# Designing a minibinder against RcoM 2

A binder for this site has to cover greasy side chains, meet exposed backbone groups with hydrogen-bond partners, and sit comfortably among both positive and negative charges. The surface belongs to the HTH LytTR-type domain of RcoM 2, a heme-containing, CO-sensing transcriptional regulator from *Paraburkholderia xenovorans*.

Target sequence: IPVYRKSRVILIDLKDIVRFQGDGHYTTIVTKDERYLSNLSLADLELRLDSSVYLRVHRSHIVSLPYAVELVKLDESVNLVMDDAEQTQVPVSRSRTAQLKELLGV

Starting binder, 93 residues: SDFFYNISERFLLVFQGLRAEADRARDADELRRAVRRYRRRAERLFDLMRRRVAGAGSEAEAERGRRSIRFNRTVLDMVLENAEEAIRRLERQ

Folding the sequences together gives this model.
């Protein structure tokens, strides 16, 4: 995936990416070590990513399932804890819970 | 890509594979055999992770492995429950 950093294009190996987070203008690509900016939207990324491994769990989040390390059950929803440096808890929208279960085989 | 990523990706394939077997099985004994095969594959992956944790070069690496083991055990239990329900349904036919 090409990323934008200091006026250069850097290619990031997809297997190093823990998650993507959007803010409406840019997408932050989060690896275990660093964060990068991309001009690709989450919708664009969703079309390009392997849907058996990457799931858009929320309008602002795509996660790499091999980097999930905890399911946090809430009343009507779940959050995923991701294996990035901050161990970020990512919300899973109610409309995406069924897709999450399908990809986990649950 | 690192060791924990690669093994976690293999776990995902095991879980998805067993779910697919459960969804399309028409014979309870066939599905029982599939459950045994997939459980053995998962146990081998857990063994690989436990060995990596035991030989970890840092506590951070060891804790990462332990978290991954806990997560994958939680998911495996859910997948096995689904398969057992499918077996019970087939036995009632």

Every structure and binding outcome here is computed, and none is measured.

The binder approaches with helices 1 and 3. Each round mutates the best design so far, called the reference, which stays in place unless a variant outranks it. Target residues are labelled as such, and all others belong to the binder.

## Round 1: R19→L + R67→F

This pair scores far below the starting design. In the reference, R19 on helix 1 hydrogen-bonds to the backbone of target V106, while R67 on helix 3 forms a salt bridge with target D83. Neither hydrophobic replacement can supply those bonds, which may explain the loss, but the variant has no reliable modelled position to inspect.

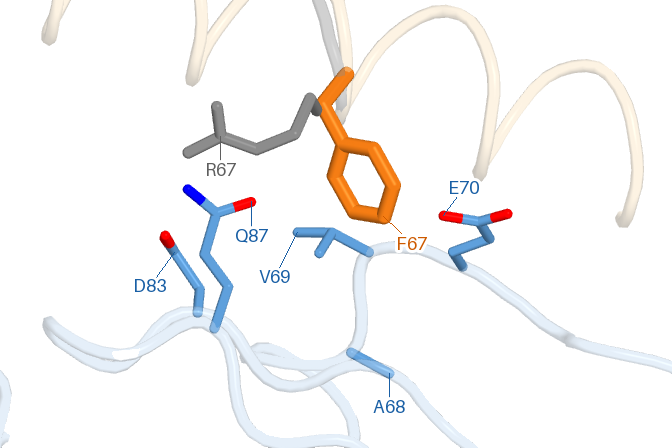
R67→F, with the variant laid onto the earlier pose near target V69, E70 and D83; the old side chain is gray, the new one orange and target residues blue. These views use one predicted model apiece and draw its polar contacts as dashes; some don't hold up in repeat predictions, and the text doesn't count them.

## Round 2: V75→I + V79→S

Together these helix 3 mutations rank higher and become the reference. I75 still grazes target L104 and V106, and now also reaches target L71. V79 rests against target G105, whereas S79 only brushes it and target V106. The larger isoleucine may fill a hydrophobic gap, and serine may suit the exposed backbone, but their contributions are not separated.

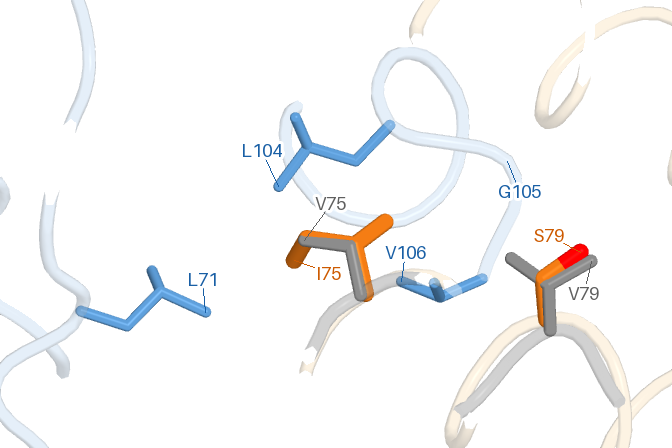
V75→I and V79→S beside target L71, L104, G105 and V106.

## Round 3: I75→V + E84→R

The variant ranks lower. V75 sits against target L104 but loses the light contacts with target L71 and V106. Position 84, also on helix 3, makes no lasting target contact with either charge. The result fits a preference for isoleucine at 75, although the charge reversal could also matter.

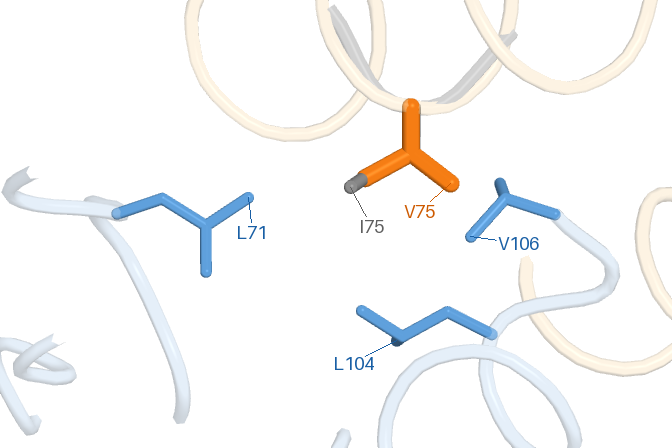
I75→V near target L71, L104 and V106.

## Round 4: E9→D + R64→Q

These mutations are predicted to diminish binding sharply. On helix 1, E9 skims target K15, V53 and P66, while the shorter D9 reaches only target V53. On helix 3, Q64 stays against target D83 but cannot keep arginine's salt bridge. Removing the positive charge near target K32 apparently does not compensate.

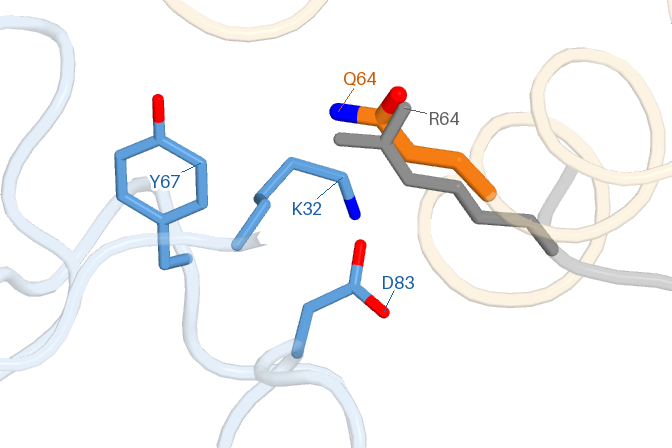
R64→Q with target K32, Y67 and D83.

## Round 5: L76→F

This single mutation scores below the reference. Neither side chain at this helix 3 position touches the target consistently, so the contacts do not explain the decline.

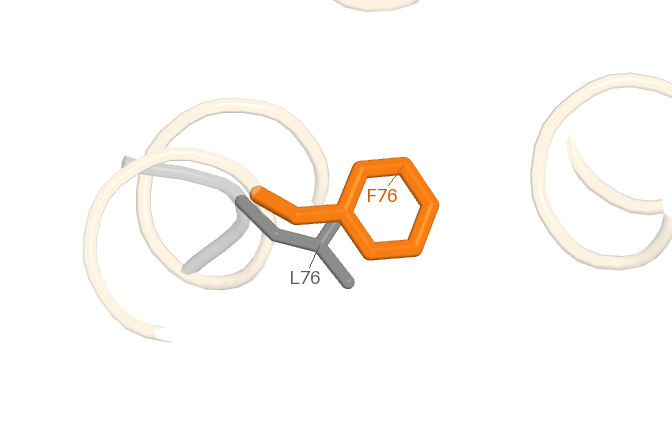
L76→F, with no target residue close enough to draw.

## Round 6: R19→Y + M78→Q

The pair ranks much lower. Y19 lies against target E102 and G105 but lacks the hydrogen bond to the backbone of target V106. On helix 3, Q78 keeps methionine's contact with target V106, now offering a polar amide to a hydrophobic neighbour. L12 also loses target L104. Either mutation could be responsible.

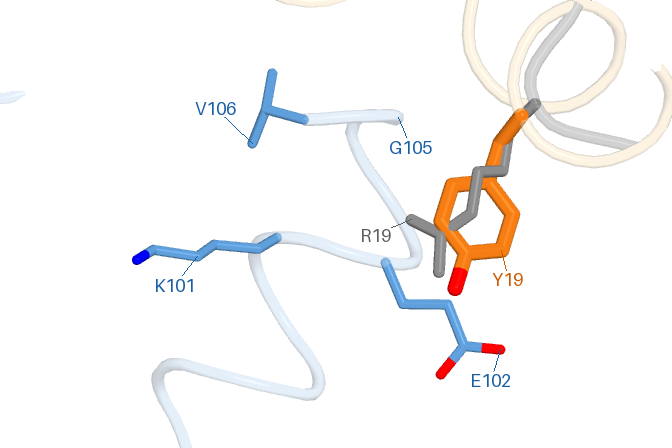
R19→Y near target E102, G105 and V106.

## Round 7: S8→F + R19→Y

This combination falls far below the reference. On helix 1, F8 extends serine's contact with target P66 to target L65, but Y5 loses target Y67. Y19 again lacks the backbone bond. That recurring loss suggests a role for arginine at 19, though it is never mutated alone.

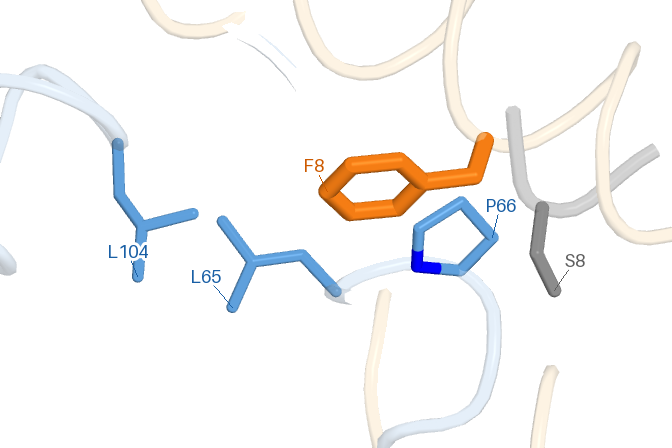
S8→F beside target L65, P66 and L104.

## Round 8: S8→P

Proline here is predicted to diminish binding greatly. Unlike S8, P8 has no steady hold on target P66, and the binder shifts. Y5 leaves target K15 and Y67, while F4 moves onto target L65, L100 and L104. Proline lacks a backbone NH and may alter the start of helix 1 in a way this sequence accommodates poorly.

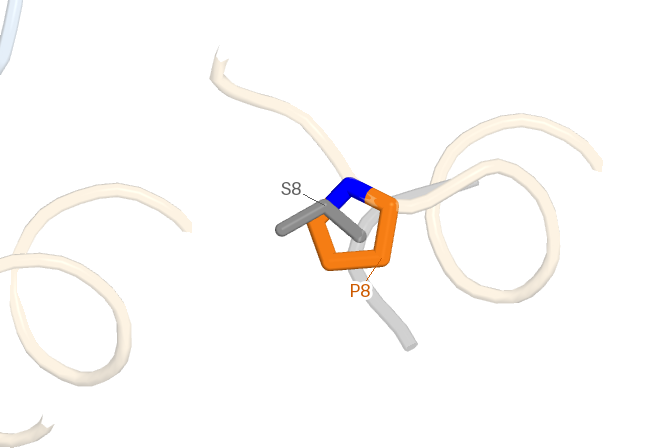
S8→P, with the old binder laid onto the new pose and no target residue close enough to draw.

## Round 9: Q16→R

Arginine is predicted to boost binding, and the variant becomes the reference. Q16 on helix 1 already hydrogen-bonds to the backbone of target S52 and L103. R16 preserves those bonds and also lies against target L103, while R67 gains contact with target Q87. Arginine plausibly suits this spot because its tip donates hydrogen bonds while its long stem covers nonpolar surface.

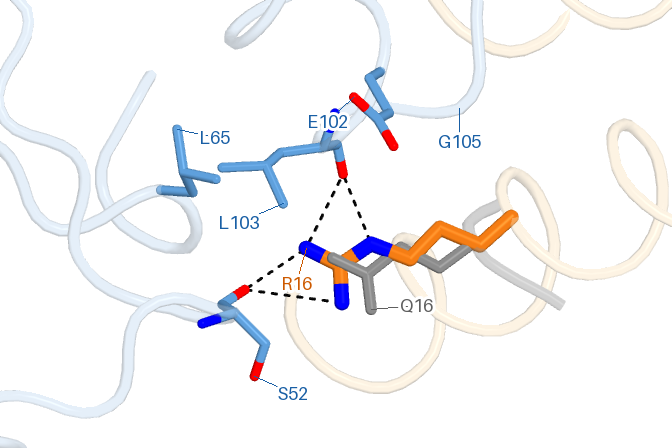
Q16→R among target S52, L65, E102, L103 and G105.

## Round 10: F15→Q + R64→N

The result is a lower rank. On helix 1, Q15 grazes target L104 and G105 just as F15 does. N64 loses the salt bridge to target D83, and F71 loses target L71. New interactions elsewhere, including a salt bridge from R67 to target E70, apparently fall short of making up the difference.

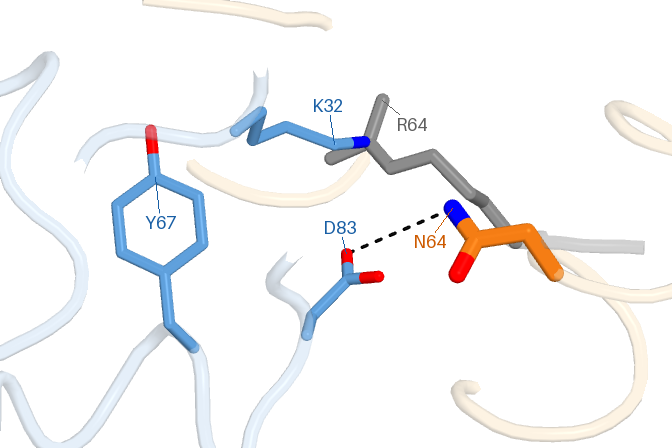
R64→N with target K32, Y67 and D83.

## Round 11: Y5→W + R16→W

The double mutant scores far below the reference. On helix 1, Y5 normally nestles against target K15, P66 and Y67, and R16 bonds to the target backbone. Bulky indole rings may fit these places poorly, but the modelled complex is too uncertain to show how.

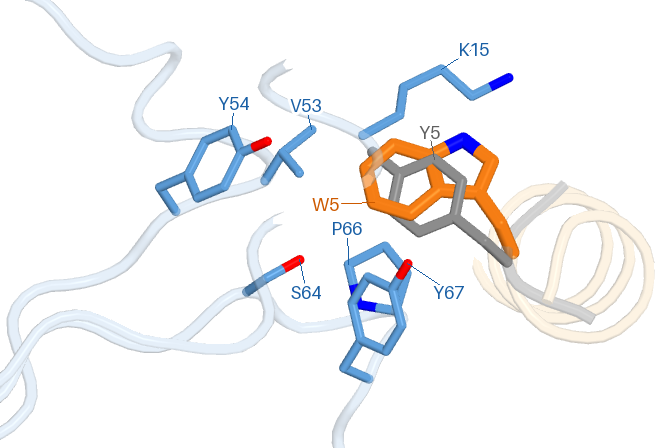
Y5→W with target K15, V53, P66 and Y67.

## Round 12: S8→P + E9→L

This pair scores above the reference and replaces it. P8 and L9 both rest against target P66, as S8 and E9 do. Leucine offers a more hydrophobic partner for the target's proline ring, which may hold the helix in place. Given round 8, the effect of P8 appears to depend on its neighbour.

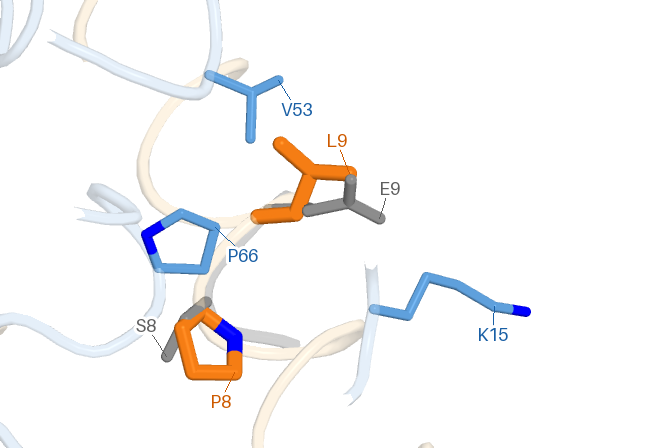
S8→P and E9→L beside target K15, V53 and P66.

## Round 13: Y5→F + R16→N

A large drop in rank follows. F5 keeps tyrosine's contacts and adds target V53. The short N16, however, only skims target E102 and L103, without arginine's backbone bonds. L12 loses target P66 and L104, and R19 loses its bond to target V106. Position 16 is the likelier cause, though it is not isolated.

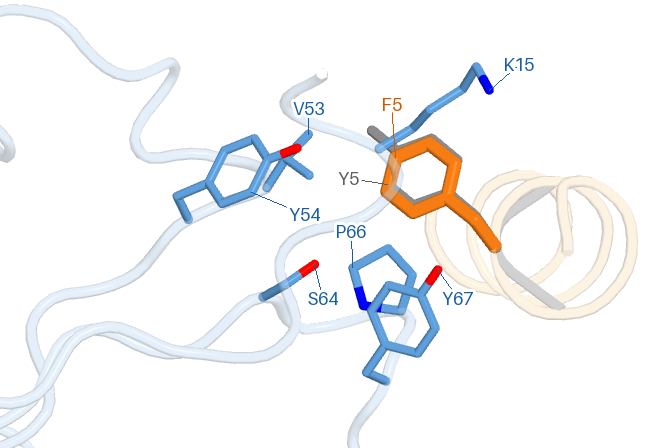
Y5→F with target K15, V53, P66 and Y67.

## Round 14: F4→Y + R67→Y

These tyrosines are predicted to diminish binding. Y4 remains at the fringe of helix 1's contact with the target. Y67 on the binder covers target V69, E70, V81 and Q87 and hydrogen-bonds to target E70, but gives up the salt bridge to target D83. Broader contact may be a poor exchange for that charge pairing.

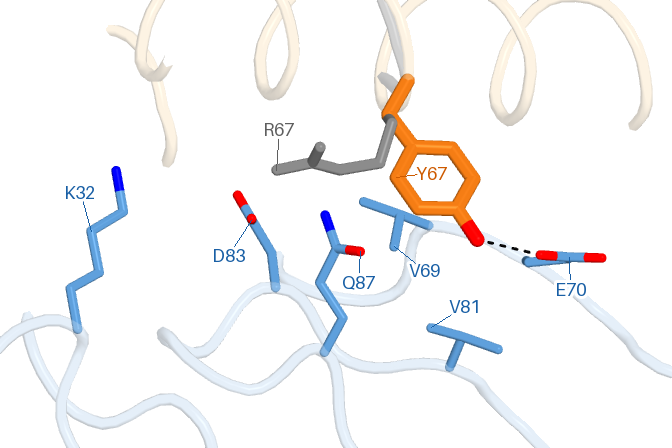
R67→Y among target V69, E70, V81, D83 and Q87.

## Round 15: Y5→E + R19→H

The variant ranks far lower. E5 keeps none of tyrosine's steady contacts, and H19 merely brushes target G105, with no bond to target V106. The binder shifts, and L12 leaves target L65 and L104. Both ends of helix 1's contact surface seem to loosen.

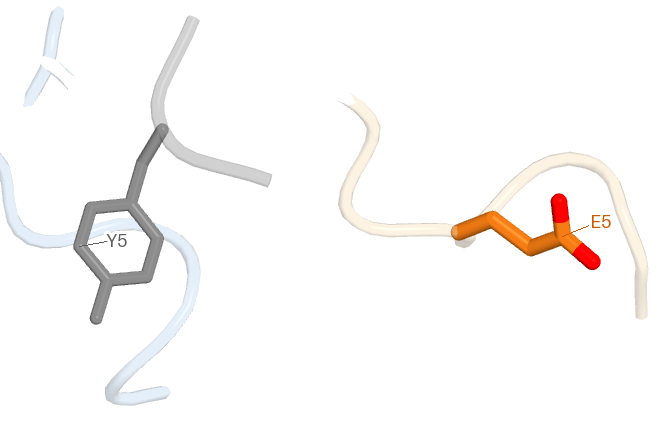
Y5→E, with the old binder laid onto the new pose and no target residue close enough to draw.

## Round 16: L9→E

Restoring glutamate scores far below the reference. Position 9 loses target P66, and the binder moves much as in round 8: Y5 leaves target K15 and Y67, and F4 settles on target L65 and L104. This isolates the value of leucine when P8 is present. L9 with S8 remains untested.

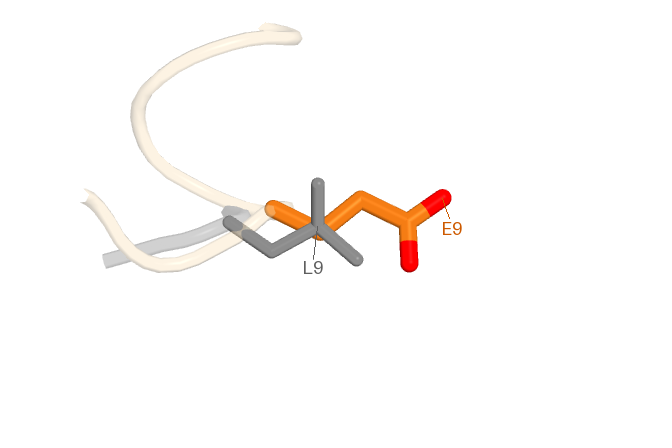
L9→E, with the old binder laid onto the new pose and no target residue close enough to draw.

## Round 17: L12→Y + R64→H

Predicted binding diminishes markedly. L12, on helix 1, spans target L65, P66 and L104. Y12 adds a hydrogen bond to the backbone of target L65 but loses target P66, and R16 loses its bond to target S52. H64 hydrogen-bonds to target D83 in place of the salt bridge. Crowding at 12, weaker charge pairing at 64, or both could account for the result.

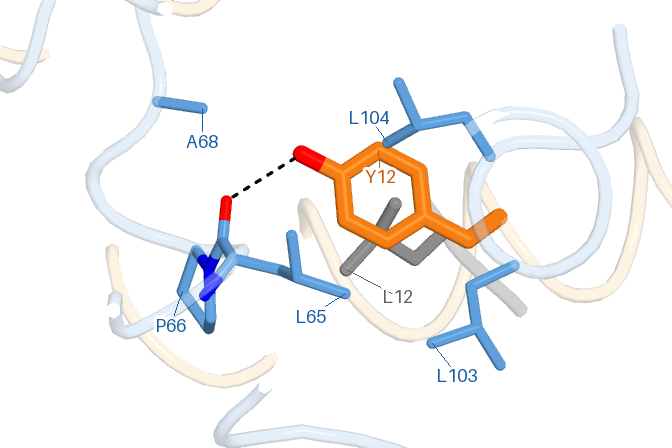
L12→Y among target L65, P66, A68, L103 and L104.

## The resulting design

The best design comes from round 12 and carries S8→P + E9→L + Q16→R + V75→I + V79→S. It ranks far above the start, with a confidently predicted interface.

Final sequence: SDFFYNIPLRFLLVFRGLRAEADRARDADELRRAVRRYRRRAERLFDLMRRRVAGAGSEAEAERGRRSIRFNRTILDMSLENAEEAIRRLERQ

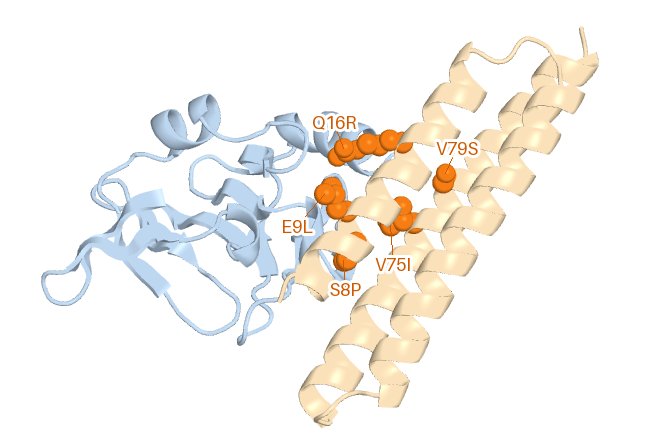
The whole final complex, with the target pale blue, the binder pale orange and side chains that differ from the start as orange spheres.

## What this target asks of a binder

On helix 1, the predictions favor an aromatic residue such as Y5 against target K15, P66 and Y67, followed by P8 with L9 at target P66, and L12 across target L65, P66 and L104. They also favor long hydrogen-bond donors: R16 for the backbone of target S52 and L103, and R19 for that of target V106.

On helix 3, they favor positive charges at 64 and 67 facing target D83, despite nearby target K32. F71, never mutated, covers target residues 68 to 71, M78 meets target V106, and I75 with S79 suits the edge of the interface.

The predictions disfavor P8 beside E9, and phenylalanine at 76. Variants that replace the interface arginines or put larger rings at 5, 8 or 12 also rank lower, though that evidence comes from paired mutations.